Mutation by mutation: an antibody Fv against a bacterial PNPOx-like domain

The target was a pyridoxamine 5'-phosphate oxidase N-terminal domain-containing protein from bacteria.

Target sequence: MDEVYKFLKENPVFYVATMDGDQPRVRPFGVVALFEDRLYLQTGNIKNVYKQMMKNPKIELCTMSKDGTSWLRVAAEVVHDGRIEARRRMLEENPVLKKLYAEDDGVGEVLWLKNAEATFYSFTEAPRTVKF

Starting Fv, VH and VL, each numbered sequentially along its own chain: VH: DVQLQESGPSLVKPSQTLSLTCSVTGDTAEKFVWSWIRKFPGNRLEYMGYVLNKEDIDYNPSLKSRISITRDTSKNQYYLDLNSVTTEDTATYYCANNAGSYWGQGTLVTVSA VL: DIVLTQSPATLSVTPGNSVSLSCRASQSVSSSLHWYQQKSHESPRLLIKFASTSVSGIPSRFSGSGSGTDFTLSINSVETEDFGMYFCQQRFLFPFTFGGGTKLEIK

Predicted structure:
Amino acid sequence: MDEVYKFLKENPVFYVATMDGDQPRVRPFGVVALFEDRLYLQTGNIKNVYKQMMKNPKIELCTMSKDGTSWLRVAAEVVHDGRIEARRRMLEENPVLKKLYAEDDGVGEVLWLKNAEATFYSFTEAPRTVKF
Amino acid sequence: DVQLQESGPSLVKPSQTLSLTCSVTGDTAEKFVWSWIRKFPGNRLEYMGYVLNKEDIDYNPSLKSRISITRDTSKNQYYLDLNSVTTEDTATYYCANNAGSYWGQGTLVTVSA
Amino acid sequence: DIVLTQSPATLSVTPGNSVSLSCRASQSVSSSLHWYQQKSHESPRLLIKFASTSVSGIPSRFSGSGSGTDFTLSINSVETEDFGMYFCQQRFLFPFTFGGGTKLEIK
């Protein structure tokens, strides 16, 4: 998990794929947090991505290294965390979010990755998989 | 502190469009997702929809395509239009922020011939 | 749509006694369940947010518990100003539906 977190922090624009019925959808995400040994994402309950996640929790995310020689894919299921502590931790770790969100605004939502399978790819080495 | 005030007609004829305005004073409305909620006779509440911007807007499926919620950022106002009303649309209409911490006083709209 | 079923529909209580109001969701709403009070001719007033989080300015006799599908609002030592309607609302998934309400009245 720490390798995945580090890769996402170093390459902070990553793309999250969700299902809208049978139609794949994808959009950029920009923040992650660690809390209670879990990797968290953040969105809003008014966003289409959240509505899609709540109907089908299977996601995949992808990001490319800055030098373009490696990339990360993470397949997982999202789990909603309704607790104020998790919301607060996300804002504390990512203060830029406070421009749009507060921990108790009734809009911001945090979700952690369950049964995650992360694969590190490069042009020069065989793929390596980590599970968490 | 934020204050919300609904305004509009108290009586609308069937088949007409019900149009209401929510005026917001205090802290900027740009931070908030704004909602319309109505309370029917008999104390049933219905969440009608929300607006933040053109990308972040949704309407209760029960209202199908009869409803429109829009905003004018320059006036700190947002609007409810409900088309083709019937007597079943008689209710007290509230605007509120999405967190539920700020509510207007409510305006009773009666739909009657 | 997520259906919230509140019970009982009407609850008669003598002031000073404690009561519990139930809200049951048709599917899990995590902890995204709010409680409101509405007295006659007033706007709804947020009492409890996120199932159990206190709201500033609300008397401590109001408390909330539960997660998933089963939620409870508790009022310890009911006061005369507490009589009125109580609603739950889920904010887990749009549309953000309300329960049918519980009327709290003097016995």
């Amino acid at each position: 998990m720490d390798e995945v977190y580090k890769f996402l922090k170093e390459n902070p624009v990553f793309y999250v794929a969700t299902m809208d019925g049978d139609q794949p959808r994808v959009r950029p995400f920009g923040v992650v947090a660690l809390f209670e040994d879990r990797l968290y994402l953040q969105t809003g309950n008014i966003k289409n991505v959240y509505k899609q996640m709540m109907k089908n929790p299977k996601i995949e995310l992808c990001t490319m290294s800055k030098d373009g020689t490696s990339w990360l894919r993470v397949a997982a299921e999202v789990v909603h965390d309704g607790r104020i502590e998790a919301r607060r931790r996300m804002l504390e770790e990512n203060p830029v979010l406070k421009k749009l969100y507060a921990e108790d605004d009734g809009v911001g939502e945090v979700l952690w990755l369950k049964n995650a399978e992360a694969t590190f790819y490069s042009f020069t080495e065989a793929p390596r998989t980590v599970k968490f | 502190d934020v204050q919300l005030q609904e305004s509009g007609p108290s009586l609308v004829k069937p088949s007409q469009t019900l149009s209401l305005t929510c005026s917001v004073t205090g802290d900027t409305a740009e931070k908030f997702v704004w909602s319309w909620i109505r309370k029917f006779p008999g104390n049933r509440l219905e969440y009608m929809g929300y607006v933040l911007n053109k990308e972040d807007i949704d309407y209760n499926p029960s209202l199908k395509s009869r409803i429109s919620i829009t905003r004018d950022t320059s006036k700190n106002q947002y609007y409810l239009d409900l088309n083709s009303v019937t007597t079943e649309d008689t209710a007290t209409y509230y605007c509120a922020n999405n967190a539920g911490s700020y509510w207007g006083q409510g305006t009773l709209v009666t739909v009657s011939a | 749509d997520i259906v919230l079923t509140q019970s009982p529909a009407t609850l008669s209580v003598t002031p000073g006694n404690s009561v519990s109001l139930s809200c049951r969701a048709s599917q899990s709403v995590s902890s995204s369940l709010h409680w409101y009070q509405q007295k006659s001719h007033e706007s709804p007033r947020l009492l409890i947010k996120f199932a159990s989080t206190s709201v500033s300015g609300i008397p401590s006799r109001f408390s909330g518990s539960g997660s998933g599908t089963d939620f409870t609002l508790s009022i310890n030592s009911v006061e005369t100003e507490d009589f009125g309607m109580y609603f739950c609302q889920q904010r887990f998934l749009f549309p953000f539906t309300f329960g049918g309400g519980t009327k709290l009245e003097i016995k």

Every structure and binding outcome described here was computed, not measured.

The first round took up T53E in CDR-L2 of VL. Honestly, the T53E mutant looked like an improvement in the predictions, and it became the best design so far. Thr53 had made no steady contact with the target. Glu53 was modelled against the target's Ile84 and in a salt bridge with its Arg87, while VL Ser30 lost a hydrogen bond to the backbone of Gly82. The likely reason for the gain is charge: an acidic side chain now faced a basic one.

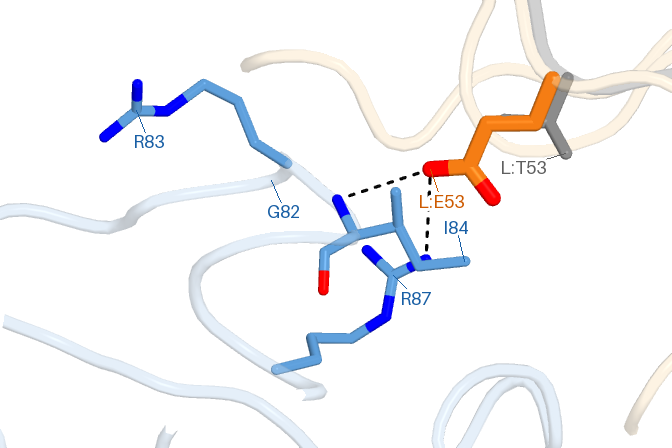
VL T53E beside target residues Gly82, Arg83, Ile84 and Arg87, with the old side chain in gray, the new one in orange and the target in blue. The close-ups each come from a single predicted structure, whose polar contacts are dashed; the text goes by what most predictions agree on, which may be fewer bonds.

The next round was L52R, in CDR-H2 of VH. Versus the best design so far, the L52R variant was predicted to be the stronger binder, and it was carried forward. Leu52 had rested against the target's Ile46. The contact noted for Arg52 was its closeness to Lys47, another positive charge, which should if anything repel it. The contacts therefore do not explain this gain, and it is best taken as an observation without a mechanism.

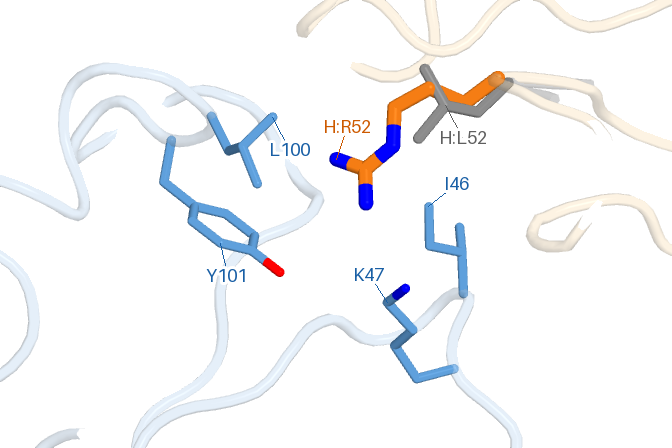
VH L52R, with target residues Ile46, Lys47, Leu100 and Tyr101 drawn.

T28I followed, in CDR-H1 of VH. One would expect the T28I variant, compared with the best design so far, to bind the target about as tightly, so the best design stayed as it was. Neither Thr28 nor Ile28 made a steady contact with the target. Swapping a polar side chain for a greasy one probably mattered little because the position sat away from the modelled interface.

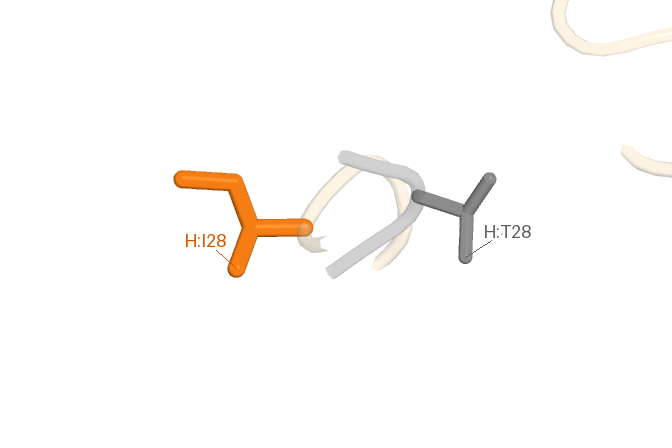
VH T28I, where no target residue lies close enough to be drawn.

Then came a double mutation in VL, S31R/F50S, pairing CDR-L1 with CDR-L2. In our computational screen, S31R/F50S was predicted to strengthen binding, and it became the best design so far. Ser31 had hydrogen-bonded to the backbone of the target's Gly82; Arg31 lay against Gly82 and Arg83 instead. Phe50 had covered Arg87 and Asp104, whereas Ser50 made only marginal contact with Arg87. VL Leu93 also lost its contact with Met54. One possibility is that the longer Arg31 made up for the surface given up at position 50, but the two changes were never separated, so neither can be credited alone.

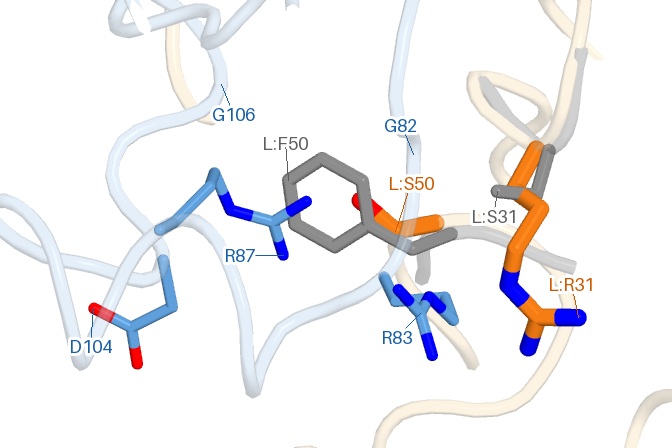
VL S31R and F50S, with target residues Gly82, Arg83, Arg87, Asp104 and Gly106 drawn.

The following round tried S32R, also in CDR-L1 of VL. For binding to the target, S32R was predicted to be inconsequential, and it was not kept. Ser32 had only grazed His80 and Glu109. Arg32 gained a good deal on paper: contact with His80 and Arg87, a hydrogen bond to the backbone of Gly108 and a salt bridge with Glu109. It also sat near the positive charge of Arg87, and that repulsion may have offset the new attractions.

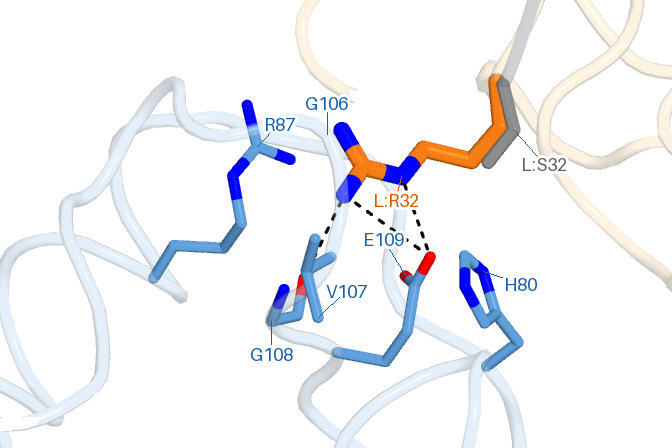
VL S32R among target residues His80, Arg87, Gly106, Val107, Gly108 and Glu109.

Y50Q altered CDR-H2 of VH. Honestly, the Y50Q mutant looked like a step backward in the predictions, and it was dropped. Tyr50 had lain against Ile46, hydrogen-bonded to that residue's backbone and hydrogen-bonded to Lys51. Gln50 kept only the contact with Ile46, and VL Arg91 lost a backbone hydrogen bond to Asn45. Glutamine is polar but has no aromatic ring, so it was probably a poor stand-in for a residue that offered both a ring and a hydroxyl.

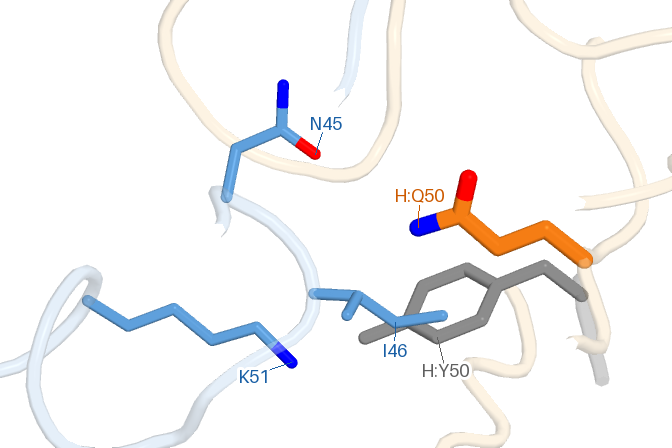
VH Y50Q, with target residues Asn45, Ile46 and Lys51 drawn.

The next variant joined two VL mutations, S32H in CDR-L1 and F92S in CDR-L3. Versus the best design so far, the S32H/F92S variant was predicted to be much the weaker binder, and it was rejected. Phe92 had reached Met54 and His80 with its side chain, and its backbone had hydrogen-bonded to the target's Tyr50. The double mutant could not be placed reliably on the target, so its new contacts are unknown. Losing a large aromatic side chain at position 92 is a plausible cause, but the pair does not prove it.

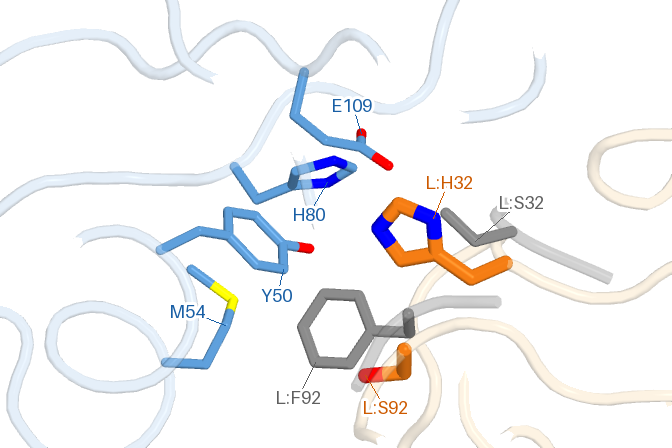
VL S32H and F92S, with target residues Tyr50, Met54, His80 and Glu109 drawn.

R91K was a conservative change in CDR-L3 of VL. One would expect the R91K variant, compared with the best design so far, to bind the target about as tightly; it was not carried forward. Arg91 had used its side chain to hydrogen-bond to the backbone of Gly106. Lys91 lost that bond but kept the one from its own backbone to Asn45. The side-chain bond was apparently worth little in the model.

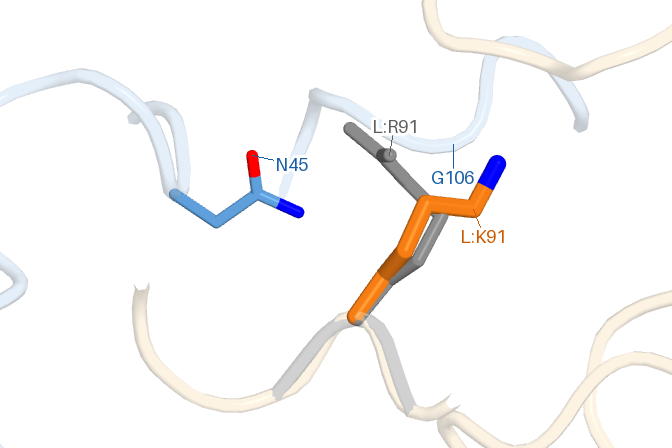
VL R91K, with target residues Asn45 and Gly106 drawn.

F94Y, again in CDR-L3 of VL, added a single hydroxyl group. In our computational screen, F94Y was predicted to weaken binding, and the best design stayed in place. Phe94 had made only slight contact with Lys51, while Tyr94 settled more fully against it, and VL Leu93 regained contact with Met54. Both changes look favorable, so the contacts do not account for the loss.

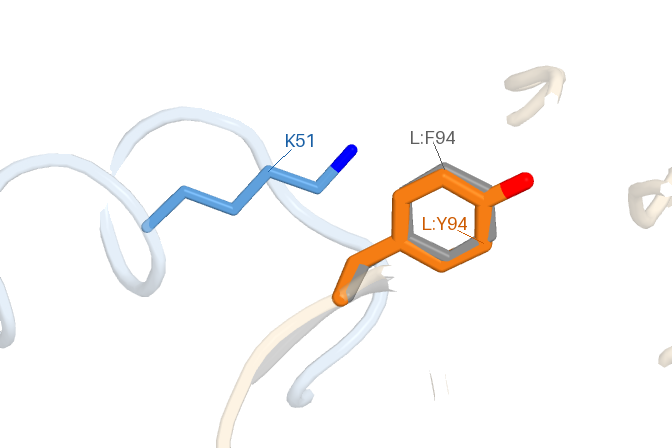
VL F94Y, with target residue Lys51 drawn.

F92L tested the neighborhood of Met54 and His80 with a smaller hydrophobic side chain in VL. For binding to the target, F92L was predicted to be harmful, and it was set aside. Leu92 kept every contact listed for Phe92: the backbone hydrogen bond to Tyr50 and the touch on Met54 and His80. What it lacked was the flat aromatic ring, which may have filled this spot better than a branched chain could.

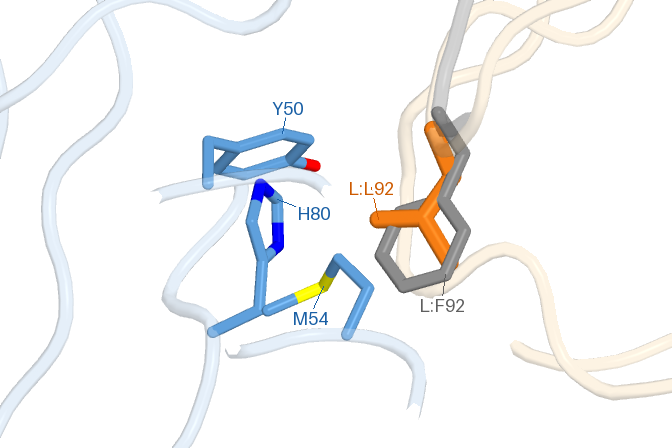
VL F92L, with target residues Tyr50, Met54 and His80 drawn.

The next round combined S32K in CDR-L1 with L93D in CDR-L3, both in VL. Honestly, the S32K/L93D mutant looked like a large step backward in the predictions, and it was discarded. Leu93 had rested against Lys51, but no reliable placement of the variant was obtained. An acidic residue near Lys51 might have been expected to help; perhaps the loss of a hydrophobic side chain outweighed that. The two mutations were not tested apart.

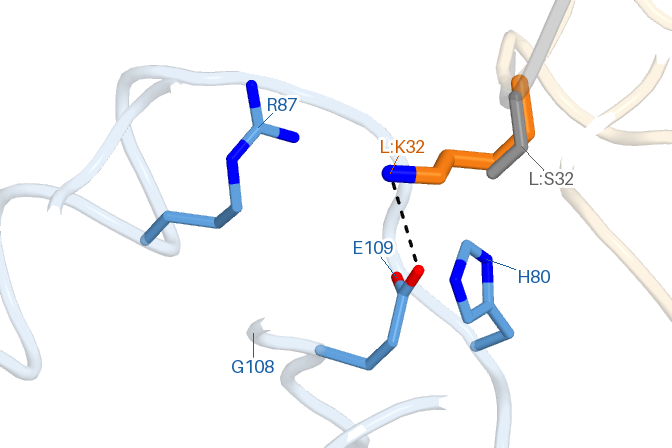
VL S32K, with target residues His80, Arg87, Gly108 and Glu109 drawn.

D58N in CDR-H2 of VH was then paired with F92L in VL. Versus the best design so far, the D58N/F92L variant was predicted to be much the weaker binder, and it went no further. Asp58 had formed a salt bridge with Lys51, which a neutral asparagine cannot do. F92L alone had been predicted to be worse, though not by so much, so D58N probably added to the damage. With no dependable pose, that remains an inference.

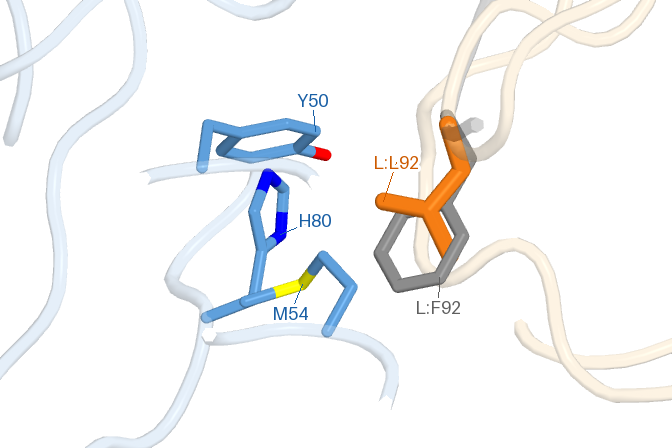
VL F92L from the D58N/F92L variant, laid onto the earlier design's pose, with target residues Tyr50, Met54 and His80 drawn.

V33T changed CDR-H1 of VH. One would expect the V33T variant, compared with the best design so far, to bind the target about as tightly, so nothing was carried forward. Val33 had touched Ile46 and Val107; Thr33 kept only Ile46. The two side chains are similar in size, which may be why the swap cost so little.

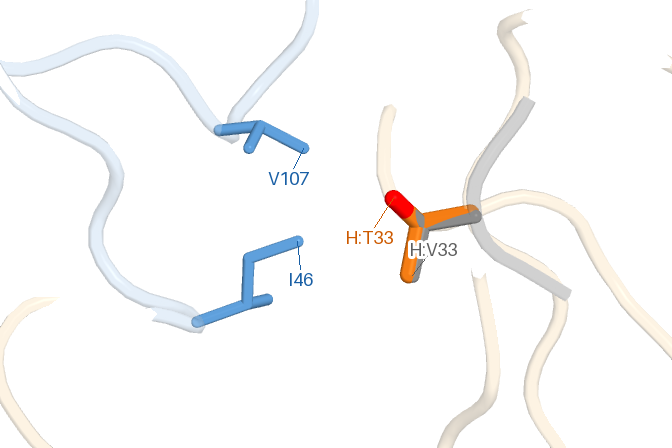
VH V33T, with target residues Ile46 and Val107 drawn.

R91L returned to CDR-L3 of VL and removed the charge altogether. In our computational screen, R91L was predicted to leave binding roughly unchanged, and it was not adopted. As with lysine, the hydrogen bond to the backbone of Gly106 disappeared and the backbone bond to Asn45 survived. VH Asn98 also lost its contact with Val107. Evidently neither the charge nor the side-chain hydrogen bond at position 91 counted for much in the model.

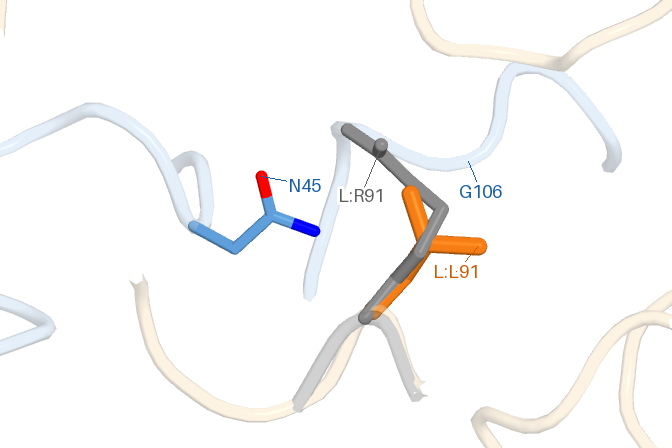
VL R91L, with target residues Asn45 and Gly106 drawn.

F96V shortened another CDR-L3 side chain in VL. For binding to the target, F96V was predicted to be very harmful, and it was rejected. Phe96 had lain against Asn45, while Val96 reached nothing steadily. VH Asn98 lost Val107, VL Arg91 lost its bond to Gly106 and VL Leu93 lost Lys51, though VL Phe94 gained Lys51. The first two of those losses had been tolerated in R91L, so the missing bulk and aromatic ring at position 96 are the likelier problem.

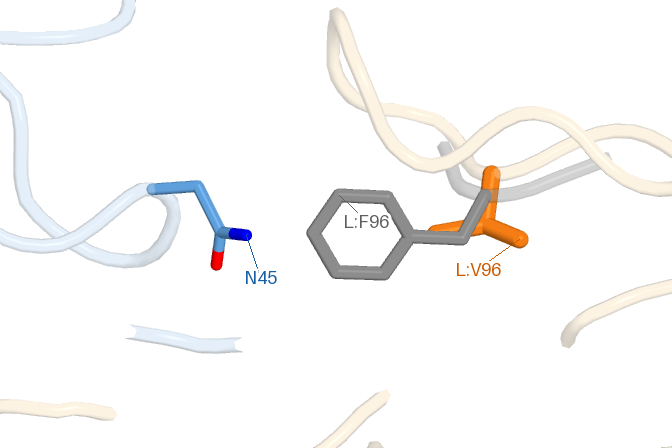
VL F96V, with target residue Asn45 drawn.

L93W enlarged the neighboring hydrophobic residue in VL. Honestly, the L93W mutant looked like a large step backward in the predictions, and the best design was retained. Leu93 had rested against Lys51; Trp93 contacted Met54 and Lys55 instead. The much larger side chain was probably too bulky for this spot.

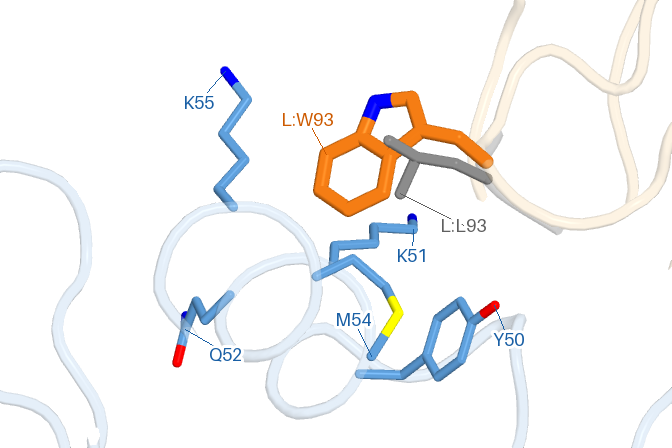
VL L93W, with target residues Tyr50, Lys51, Gln52, Met54 and Lys55 drawn.

E53T restored the original threonine in CDR-L2 of VL. Versus the best design so far, the E53T variant was predicted to be the weaker binder, and Glu53 stayed. Thr53 made only faint contact with Ile84 and lost the salt bridge with Arg87. The result agrees with T53E in reverse, although the surrounding sequence had changed, and again points to charge pairing.

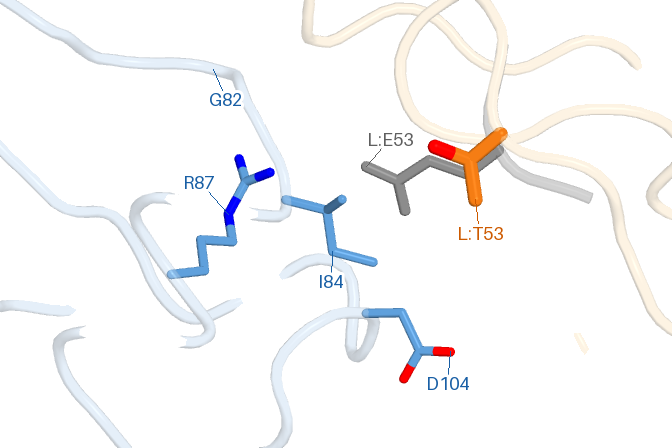
VL E53T, with target residues Gly82, Ile84, Arg87 and Asp104 drawn.

The best design overall carried L52R in VH and S31R, F50S and T53E in VL, and was predicted to bind far better than the starting Fv.

Best design, VH and VL: VH: DVQLQESGPSLVKPSQTLSLTCSVTGDTAEKFVWSWIRKFPGNRLEYMGYVRNKEDIDYNPSLKSRISITRDTSKNQYYLDLNSVTTEDTATYYCANNAGSYWGQGTLVTVSA VL: DIVLTQSPATLSVTPGNSVSLSCRASQSVSRSLHWYQQKSHESPRLLIKSASESVSGIPSRFSGSGSGTDFTLSINSVETEDFGMYFCQQRFLFPFTFGGGTKLEIK

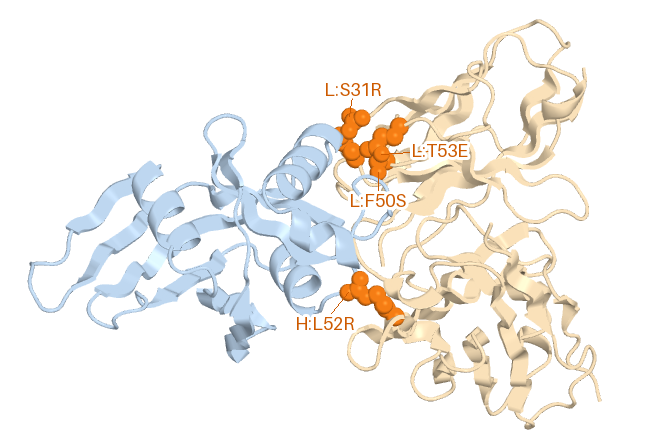
The whole complex, with the target in pale blue, the binder in pale orange and the side chains that differ from the start shown as orange spheres.

Taken together, the predictions favored a binder that meets this target's charges with opposite ones and keeps a well-fitted hydrophobic CDR-L3. An acidic residue at VL position 53, facing Arg87, had the clearest support, since it was tested in both directions. In VH, Tyr50 was preferred over glutamine, and Asp58 opposite Lys51 looked worth keeping, though its only test came alongside F92L. VH Asp56 and VL Lys49, modelled in salt bridges with Lys47 and Asp104, were never varied, so their importance is only presumed.

In CDR-L3 of VL, the predictions favored phenylalanine at 92, 94 and 96 and leucine at 93. They warned against shrinking 92 or 96, adding a hydroxyl at 94, or placing tryptophan at 93; aspartate at 93 also looked risky, but was seen only in a pair. VH Arg52 was favored without a clear reason, and VL Arg31 with Ser50 should be treated as a package. VH 28 and 33 and VL 91 tolerated the swaps tried, as did VL 32 with arginine. Contact counts deserve caution: S32R gained several interactions without a predicted benefit, and F92L kept its own and still lost ground.